# Designing a minibinder against a Methanomicrobiales acylphosphatase

The target was an acylphosphatase from Methanomicrobiales.

Target sequence: MERITAIARGRVQGVGYRHFVETCARATGVHGYVKNLPDGSVEMVAESSPASLSDFIRYAHARDNPGIHVEQIDVSPGPATGEYRGFRVEW

Starting minibinder sequence: SKEGLEGWLRFYKRAIERAKKDAEEFFKNNPNISEEERKEREEYYKEKIAFLKKARDVTIEALKQQ

Predicted starting complex, target first:
Amino acid sequence: MERITAIARGRVQGVGYRHFVETCARATGVHGYVKNLPDGSVEMVAESSPASLSDFIRYAHARDNPGIHVEQIDVSPGPATGEYRGFRVEW
Amino acid sequence: SKEGLEGWLRFYKRAIERAKKDAEEFFKNNPNISEEERKEREEYYKEKIAFLKKARDVTIEALKQQ
């Protein structure tokens, strides 16, 4: 069990990216949350196996996605707490 | 690319079906929740599925322009 905090930048607010990220989390089996930040970026926190976290971030880049443009995702590792029981979209 | 768009189309189609199944399973497994909680969950799944269907349709339109 590992944890990451990831910050996505680009055209990621107002385009449904939080629902998209939750869908990626459901597909890869990661737990955590996603929320918009005041500076226009999107914060993601995810806990799972290293393999599932790698898959999650790859999907979250949304490469070749017609409606979402992610310019960069900055990923920071951290200790897993096991506190998340699902994946939530936060406001 | 055409290959990338086809990948996203498959992703959204699968996600729509999974979201529908998730909603059905949630209400089947939680028959005694309050009416307020039921309405909140119904709205959540409705909004999620609406987003996924719109994303699917945008992807289909993008494929027509390949």

All structures and effects on binding described here came from computational prediction, not from laboratory measurement.

## 1. p.Thr59Val

The change p.Thr59Val, in the binder's second helix, was predicted to favor binding to the target. Threonine had only grazed Pro66, in a target loop, whereas valine rested against it. Binder Ala62 also settled onto that proline, while binder Arg18 lost its contact with target Ala27. Valine has roughly threonine's shape but carries a methyl in place of the hydroxyl, which probably suited the nonpolar proline ring. This variant became the parent sequence.

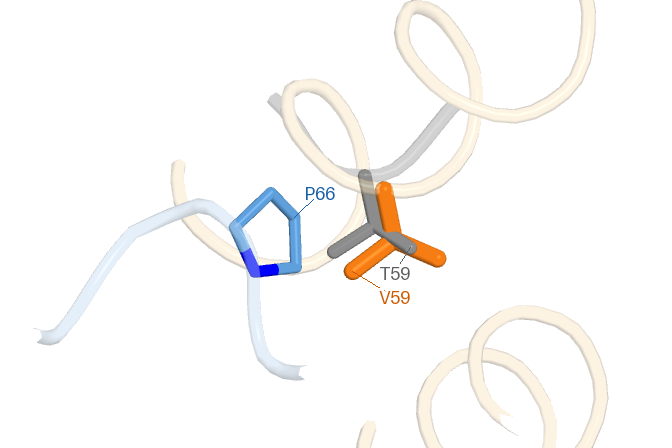
Close-up of p.Thr59Val beside target Pro66, with the old side chain in gray, the new one in orange and target residues in blue. In every panel, a dashed line is a polar contact in that particular model; only those that persist from model to model count as bonds in the text.

## 2. p.Ala15Gly

The p.Ala15Gly variant's predicted affinity was higher than that of the parent sequence. In the binder's first helix, alanine and glycine alike made only marginal contact with target Thr23. The differences lay elsewhere: binder Tyr44 gained a hydrogen bond to target Glu22, binder Lys48 came to lie against target His19, and binder Trp8 lost contact with target Asp64. Glycine usually destabilizes a helix, but removing the methyl may have let the binder sit slightly differently. The change was kept.

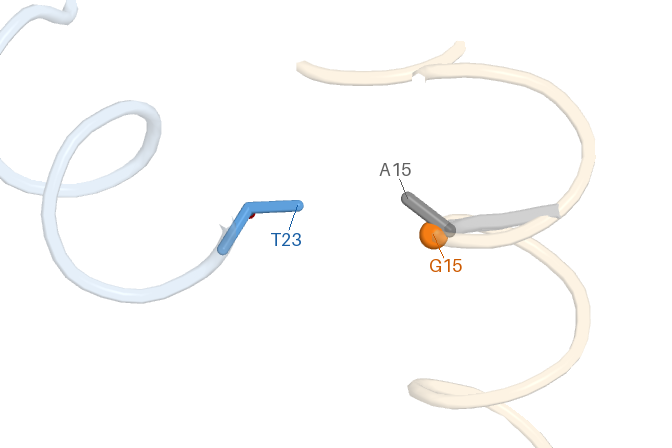
Close-up of p.Ala15Gly with target Thr23.

## 3. p.Ala55Gln

Taken on its own, p.Ala55Gln appeared to favor binding in the model. Alanine, in the binder's second helix, had made no consistent contact with the target. The longer glutamine reached the loop residues Asn65, Gly67 and Ile68, though only lightly. A flexible, uncharged polar side chain may suit the edge of a loop, but such faint contacts did not fully explain the gain. The change joined the previous two in the parent sequence.

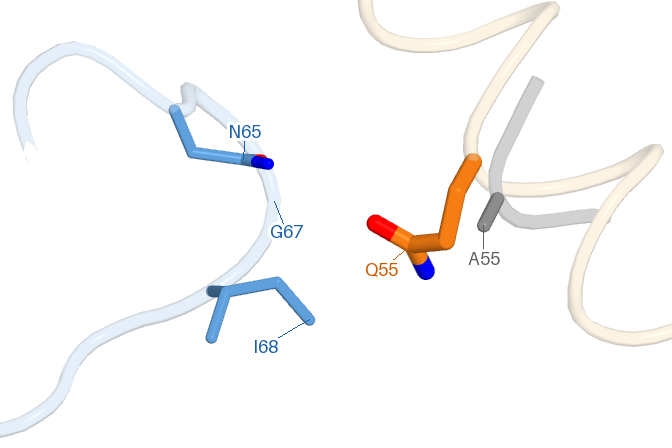
Close-up of p.Ala55Gln with target Asn65, Gly67 and Ile68.

## 4. p.Trp8Leu

Against the parent sequence, p.Trp8Leu lost heavily on predicted binding. From the binder's first helix, tryptophan had nestled against target Phe20, Tyr59, Ala62 and Asn65 and formed a hydrogen bond to the backbone of target Arg63. With leucine, the binder could no longer be placed reliably on the target. Leucine is hydrophobic too, but it probably could not replace the broad indole ring, and its side chain cannot donate a hydrogen bond. Trp8 was retained.

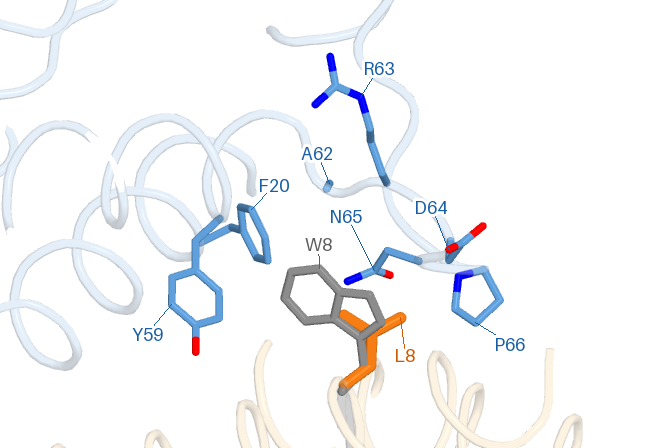
Close-up of p.Trp8Leu, laid onto the parent's pose, with target Phe20, Tyr59 and Ala62 through Pro66.

## 5. p.Val59Thr

Restoring the binder's original threonine with p.Val59Thr was predicted to disfavor binding. The snug contact with target Pro66 faded to a slight one, and binder Ala62 lost its hold on the proline as well. This mirrored variant 1, now with Gly15 and Gln55 present in the binder, and supported the inference that the proline prefers a nonpolar neighbor. Valine stayed.

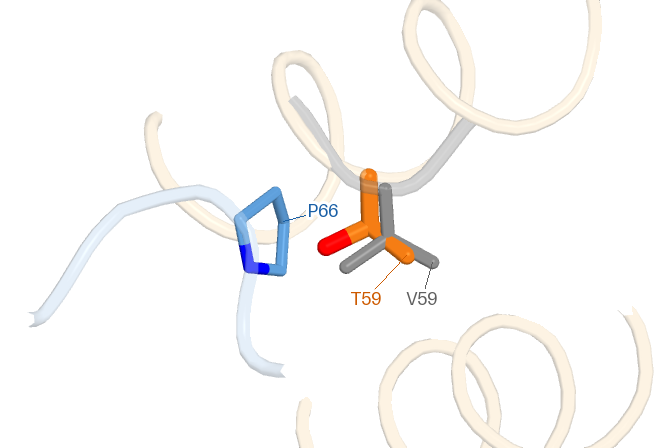
Close-up of p.Val59Thr with target Pro66.

## 6. p.Trp8Gln

The p.Trp8Gln variant's computed affinity was far lower than the parent's. As with leucine, no trustworthy bound arrangement emerged. Glutamine can donate a hydrogen bond, as tryptophan had to the target's Arg63 backbone, but it offers no aromatic face to target Phe20 and Tyr59. Together, the two replacements suggested that neither hydrophobicity nor a donor group was enough without the large ring. The parent sequence was unchanged.

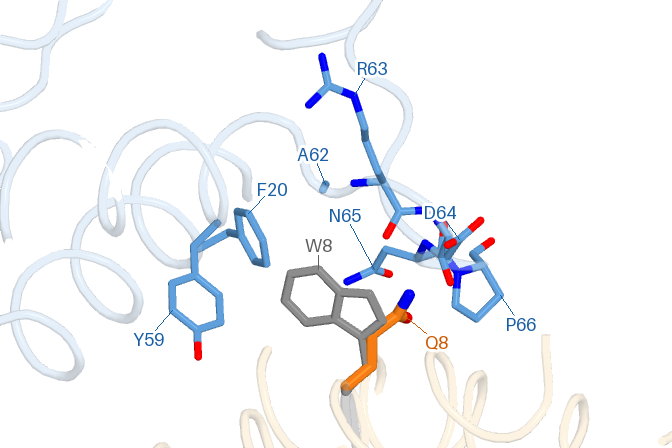
Close-up of p.Trp8Gln, laid onto the parent's pose, with target Phe20, Tyr59 and Ala62 through Pro66.

## 7. p.Gln55Arg

By itself, p.Gln55Arg appeared to disfavor binding in the prediction. Where glutamine had brushed the target loop, arginine formed hydrogen bonds to Asn65 and the Pro66 backbone. Binder Ser1 also gained a hydrogen bond to target Asp64, and binder Trp8 and Tyr12 gained contacts with target Asp64 and Asn65, respectively.

Farther along the interface, however, binder Tyr44 lost its packing with target His19 and Trp91, and binder Lys48 lost its contact with His19. Accommodating the long, charged side chain may have shifted the binder, so that new hydrogen bonds came at the expense of packing elsewhere. The change was dropped.

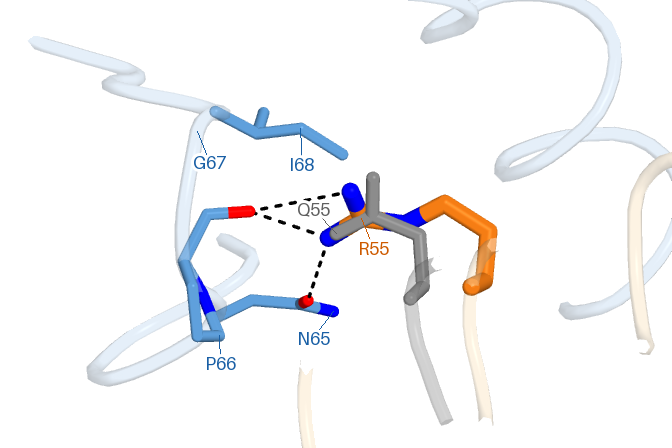
Close-up of p.Gln55Arg with target Asn65, Pro66, Gly67 and Ile68.

## 8. p.Val58Ser

Against the parent sequence, p.Val58Ser likely lost on binding, according to the model. Valine, in the binder's second helix, had leaned on target Pro66, which the smaller, polar serine scarcely reached. Binder Ala62 again lost contact with the proline, and a new contact between binder Tyr12 and target Asn65 apparently did not compensate. As at binder position 59, nonpolar surface seemed the better match, and Val58 was kept.

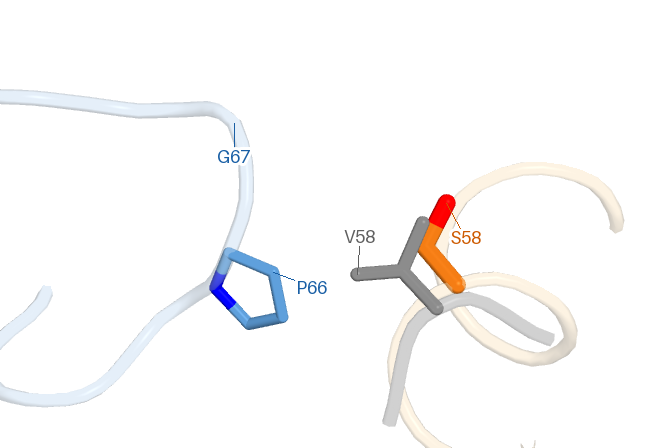
Close-up of p.Val58Ser with target Pro66 and Gly67.

## 9. p.Asp22Asn

In the binder's first helix, p.Asp22Asn had an essentially neutral influence on predicted binding. Aspartate had formed a salt bridge with target Arg26, whereas the uncharged asparagine only skimmed it. Binder Lys48 also replaced binder Arg18 as the positive charge close to that arginine. The salt bridge seemed to contribute little, as is common for ion pairs that compete with water. The parent kept Asp22.

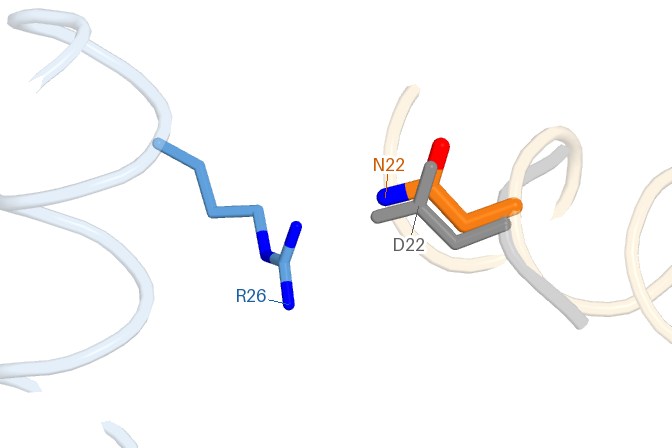
Close-up of p.Asp22Asn with target Arg26.

## 10. p.Asp22Glu

The p.Asp22Glu variant's expected affinity was about the same as the parent's. Glutamate, longer by a methylene, preserved the salt bridge with target Arg26, and binder Lys48 again took Arg18's place near that residue. Since keeping and removing the charge gave similar results, binder position 22 seemed tolerant of these polar side chains. The change was not adopted.

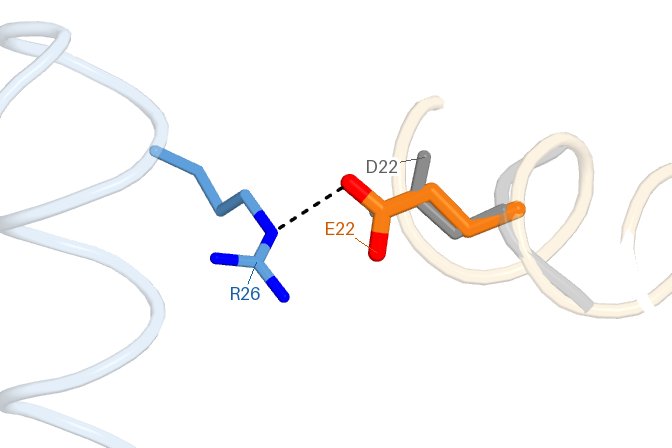
Close-up of p.Asp22Glu with target Arg26.

## 11. p.Tyr44Asn

Considered alone, p.Tyr44Asn appeared roughly neutral for modelled binding. Tyrosine, in the binder's second helix, had lain against target His19, Val89 and Trp91 and formed a hydrogen bond to target Glu22. Asparagine kept only glancing contact with His19 and Trp91. The contacts did not explain why so much could be lost at so little cost. The result also cautioned against crediting Tyr44 for the outcomes of variants 2 and 7. The parent sequence stayed as it was.

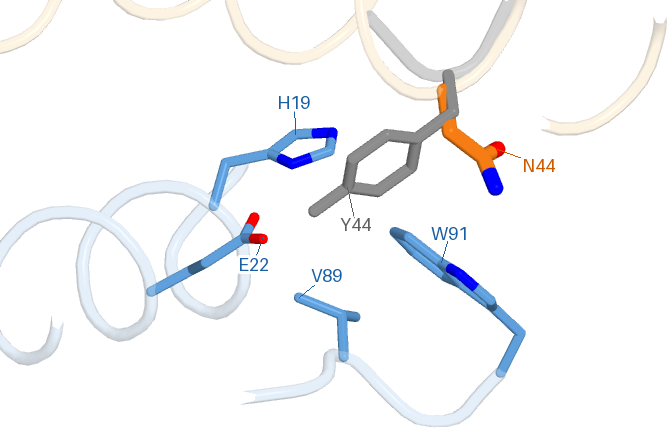
Close-up of p.Tyr44Asn with target His19, Glu22, Val89 and Trp91.

## 12. p.Phe11Gln

Compared with the parent sequence, p.Phe11Gln lost by a wide margin on predicted binding. Phenylalanine, about a helical turn from binder Trp8, had fitted against target Phe20, Thr23, Cys24 and Tyr59. With glutamine, the model found no dependable placement for the binder. This largely nonpolar patch on the target's helices probably suited an aromatic ring much better than an amide, which is costly to remove from water. Phe11 remained.

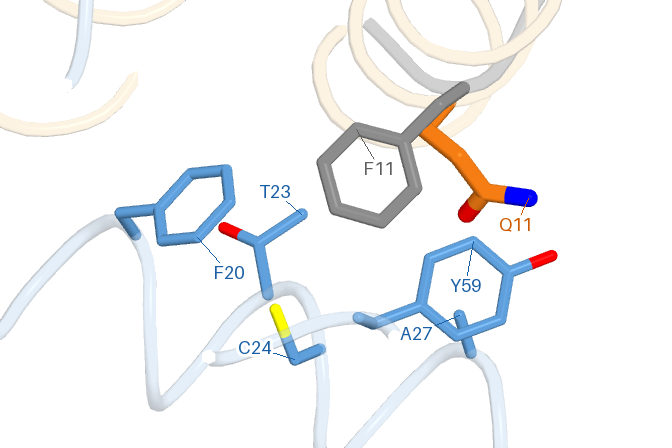
Close-up of p.Phe11Gln, laid onto the parent's pose, with target Phe20, Thr23, Cys24, Ala27 and Tyr59.

## 13. p.Leu52Val

Within the binder's second helix, p.Leu52Val was predicted to disfavor binding strongly. Leucine had pressed against target Thr23, but the shorter valine hardly reached it. Binder Phe11 lost its contact with target Phe20, binder Tyr44 lost its contact with target His19, and binder Lys48 replaced Arg18 near target Arg26. Both leucine and valine are hydrophobic, so reach and shape probably mattered here. Valine's branching next to the backbone is also less favorable in a helix. The change was discarded.

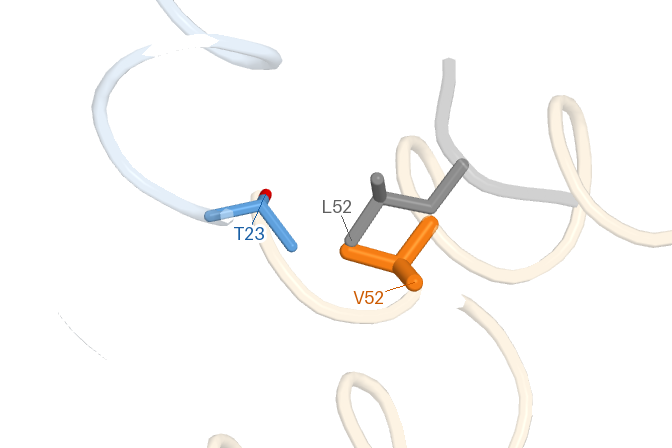
Close-up of p.Leu52Val with target Thr23.

## 14. p.Glu47Ala

The p.Glu47Ala variant's predicted affinity roughly matched the parent's. Glutamate, in the binder's second helix, had been only loosely in touch with target His19, and the same was true of alanine. The carboxylate had no salt bridge or hydrogen bond with the target to lose, which probably explained the tolerance. The parent kept Glu47.

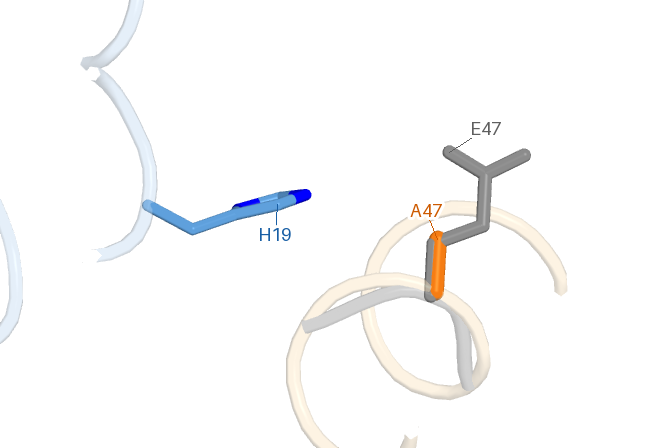
Close-up of p.Glu47Ala with target His19.

## 15. p.Lys28Ala

On its own, p.Lys28Ala appeared to be about neutral for computed binding. Neither lysine nor alanine at this position in the binder's first helix made lasting contact with the target. Exchanging one helix-friendly residue for another away from the interface would be expected to do little. The change was not carried forward.

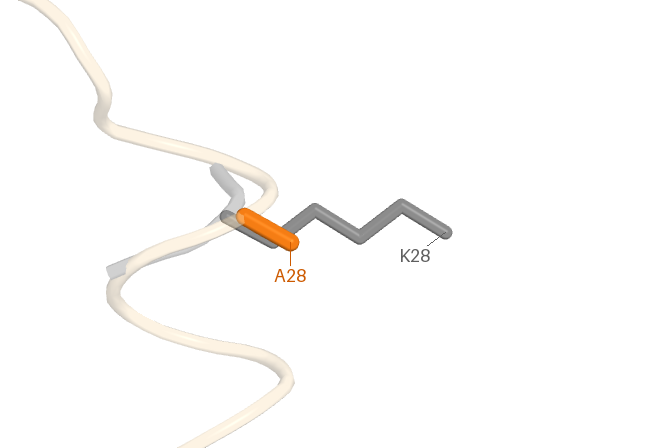
Close-up of p.Lys28Ala, with no target residue near enough to be drawn.

## 16. p.Gln55Leu

Against the parent sequence, p.Gln55Leu lost badly on predicted binding. Leucine made firmer contact with target Gly67 and Ile68 than glutamine had, and binder Tyr12 gained a contact with target Asn65. However, binder Phe51 came away from target Phe20, and binder Leu52 from target Thr23. As with arginine, tighter engagement of the loop coincided with losses along the target helix. Glutamine may have worked because it reached the loop without displacing the rest of the binder, and it was retained.

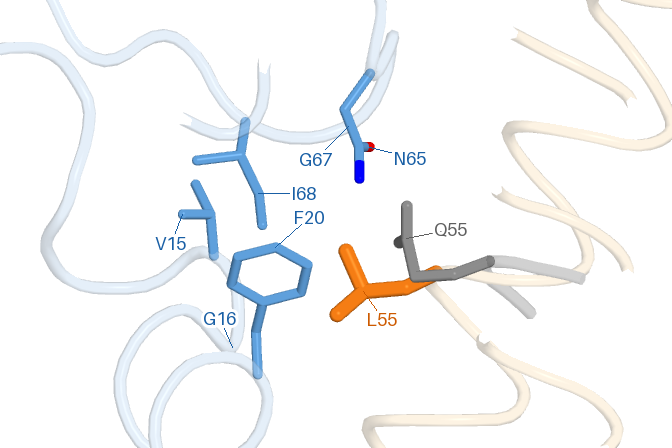
Close-up of p.Gln55Leu with target Val15, Gly16, Phe20, Asn65, Gly67 and Ile68.

## The final design and what the target wants

The best design was variant 3, p.Ala15Gly + p.Ala55Gln + p.Thr59Val. Its predicted binding was far better than that of the starting design, and its interface was modelled with confidence.

Final sequence: SKEGLEGWLRFYKRGIERAKKDAEEFFKNNPNISEEERKEREEYYKEKIAFLKKQRDVVIEALKQQ

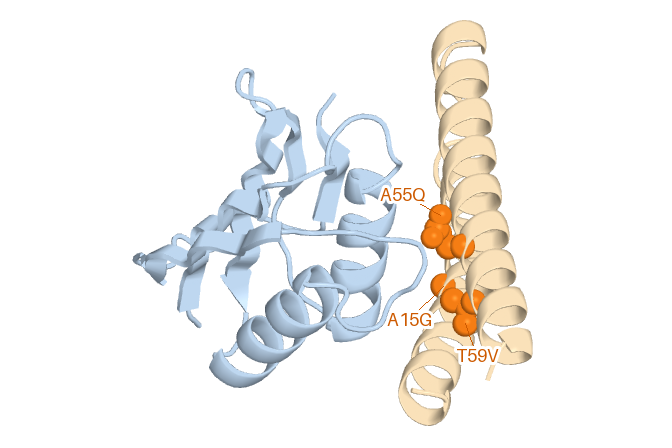
The whole final complex, with the target in pale blue, the binder in pale orange and the side chains that differ from the start as orange spheres.

The predictions favored an interface built on binder Trp8, Phe11 and Leu52. They called for tryptophan's large ring and donor group between target Phe20, Tyr59 and the Arg63 backbone, an aromatic ring beside it over target Phe20, Thr23 and Cys24, and a nonpolar side chain with leucine's reach at target Thr23. Binder Tyr12 and Phe51 also contacted target Phe20, and binder Lys48 formed a salt bridge with target Glu22, but these positions were never varied.

Around target Pro66, the predictions favored nonpolar cover from binder Val58 and Val59, which Leu5 and Ala62 accompanied. They also preferred glycine to alanine at binder position 15 and a lightly touching glutamine at 55. Binder positions 22, 28, 44 and 47 tolerated the changes tried, even where a salt bridge or hydrogen bond was lost.

The predictions argued against smaller or polar replacements for the three anchors, hydroxyl side chains at binder positions 58 and 59, and arginine or leucine at 55, where a closer grip on the loop came with lost packing elsewhere.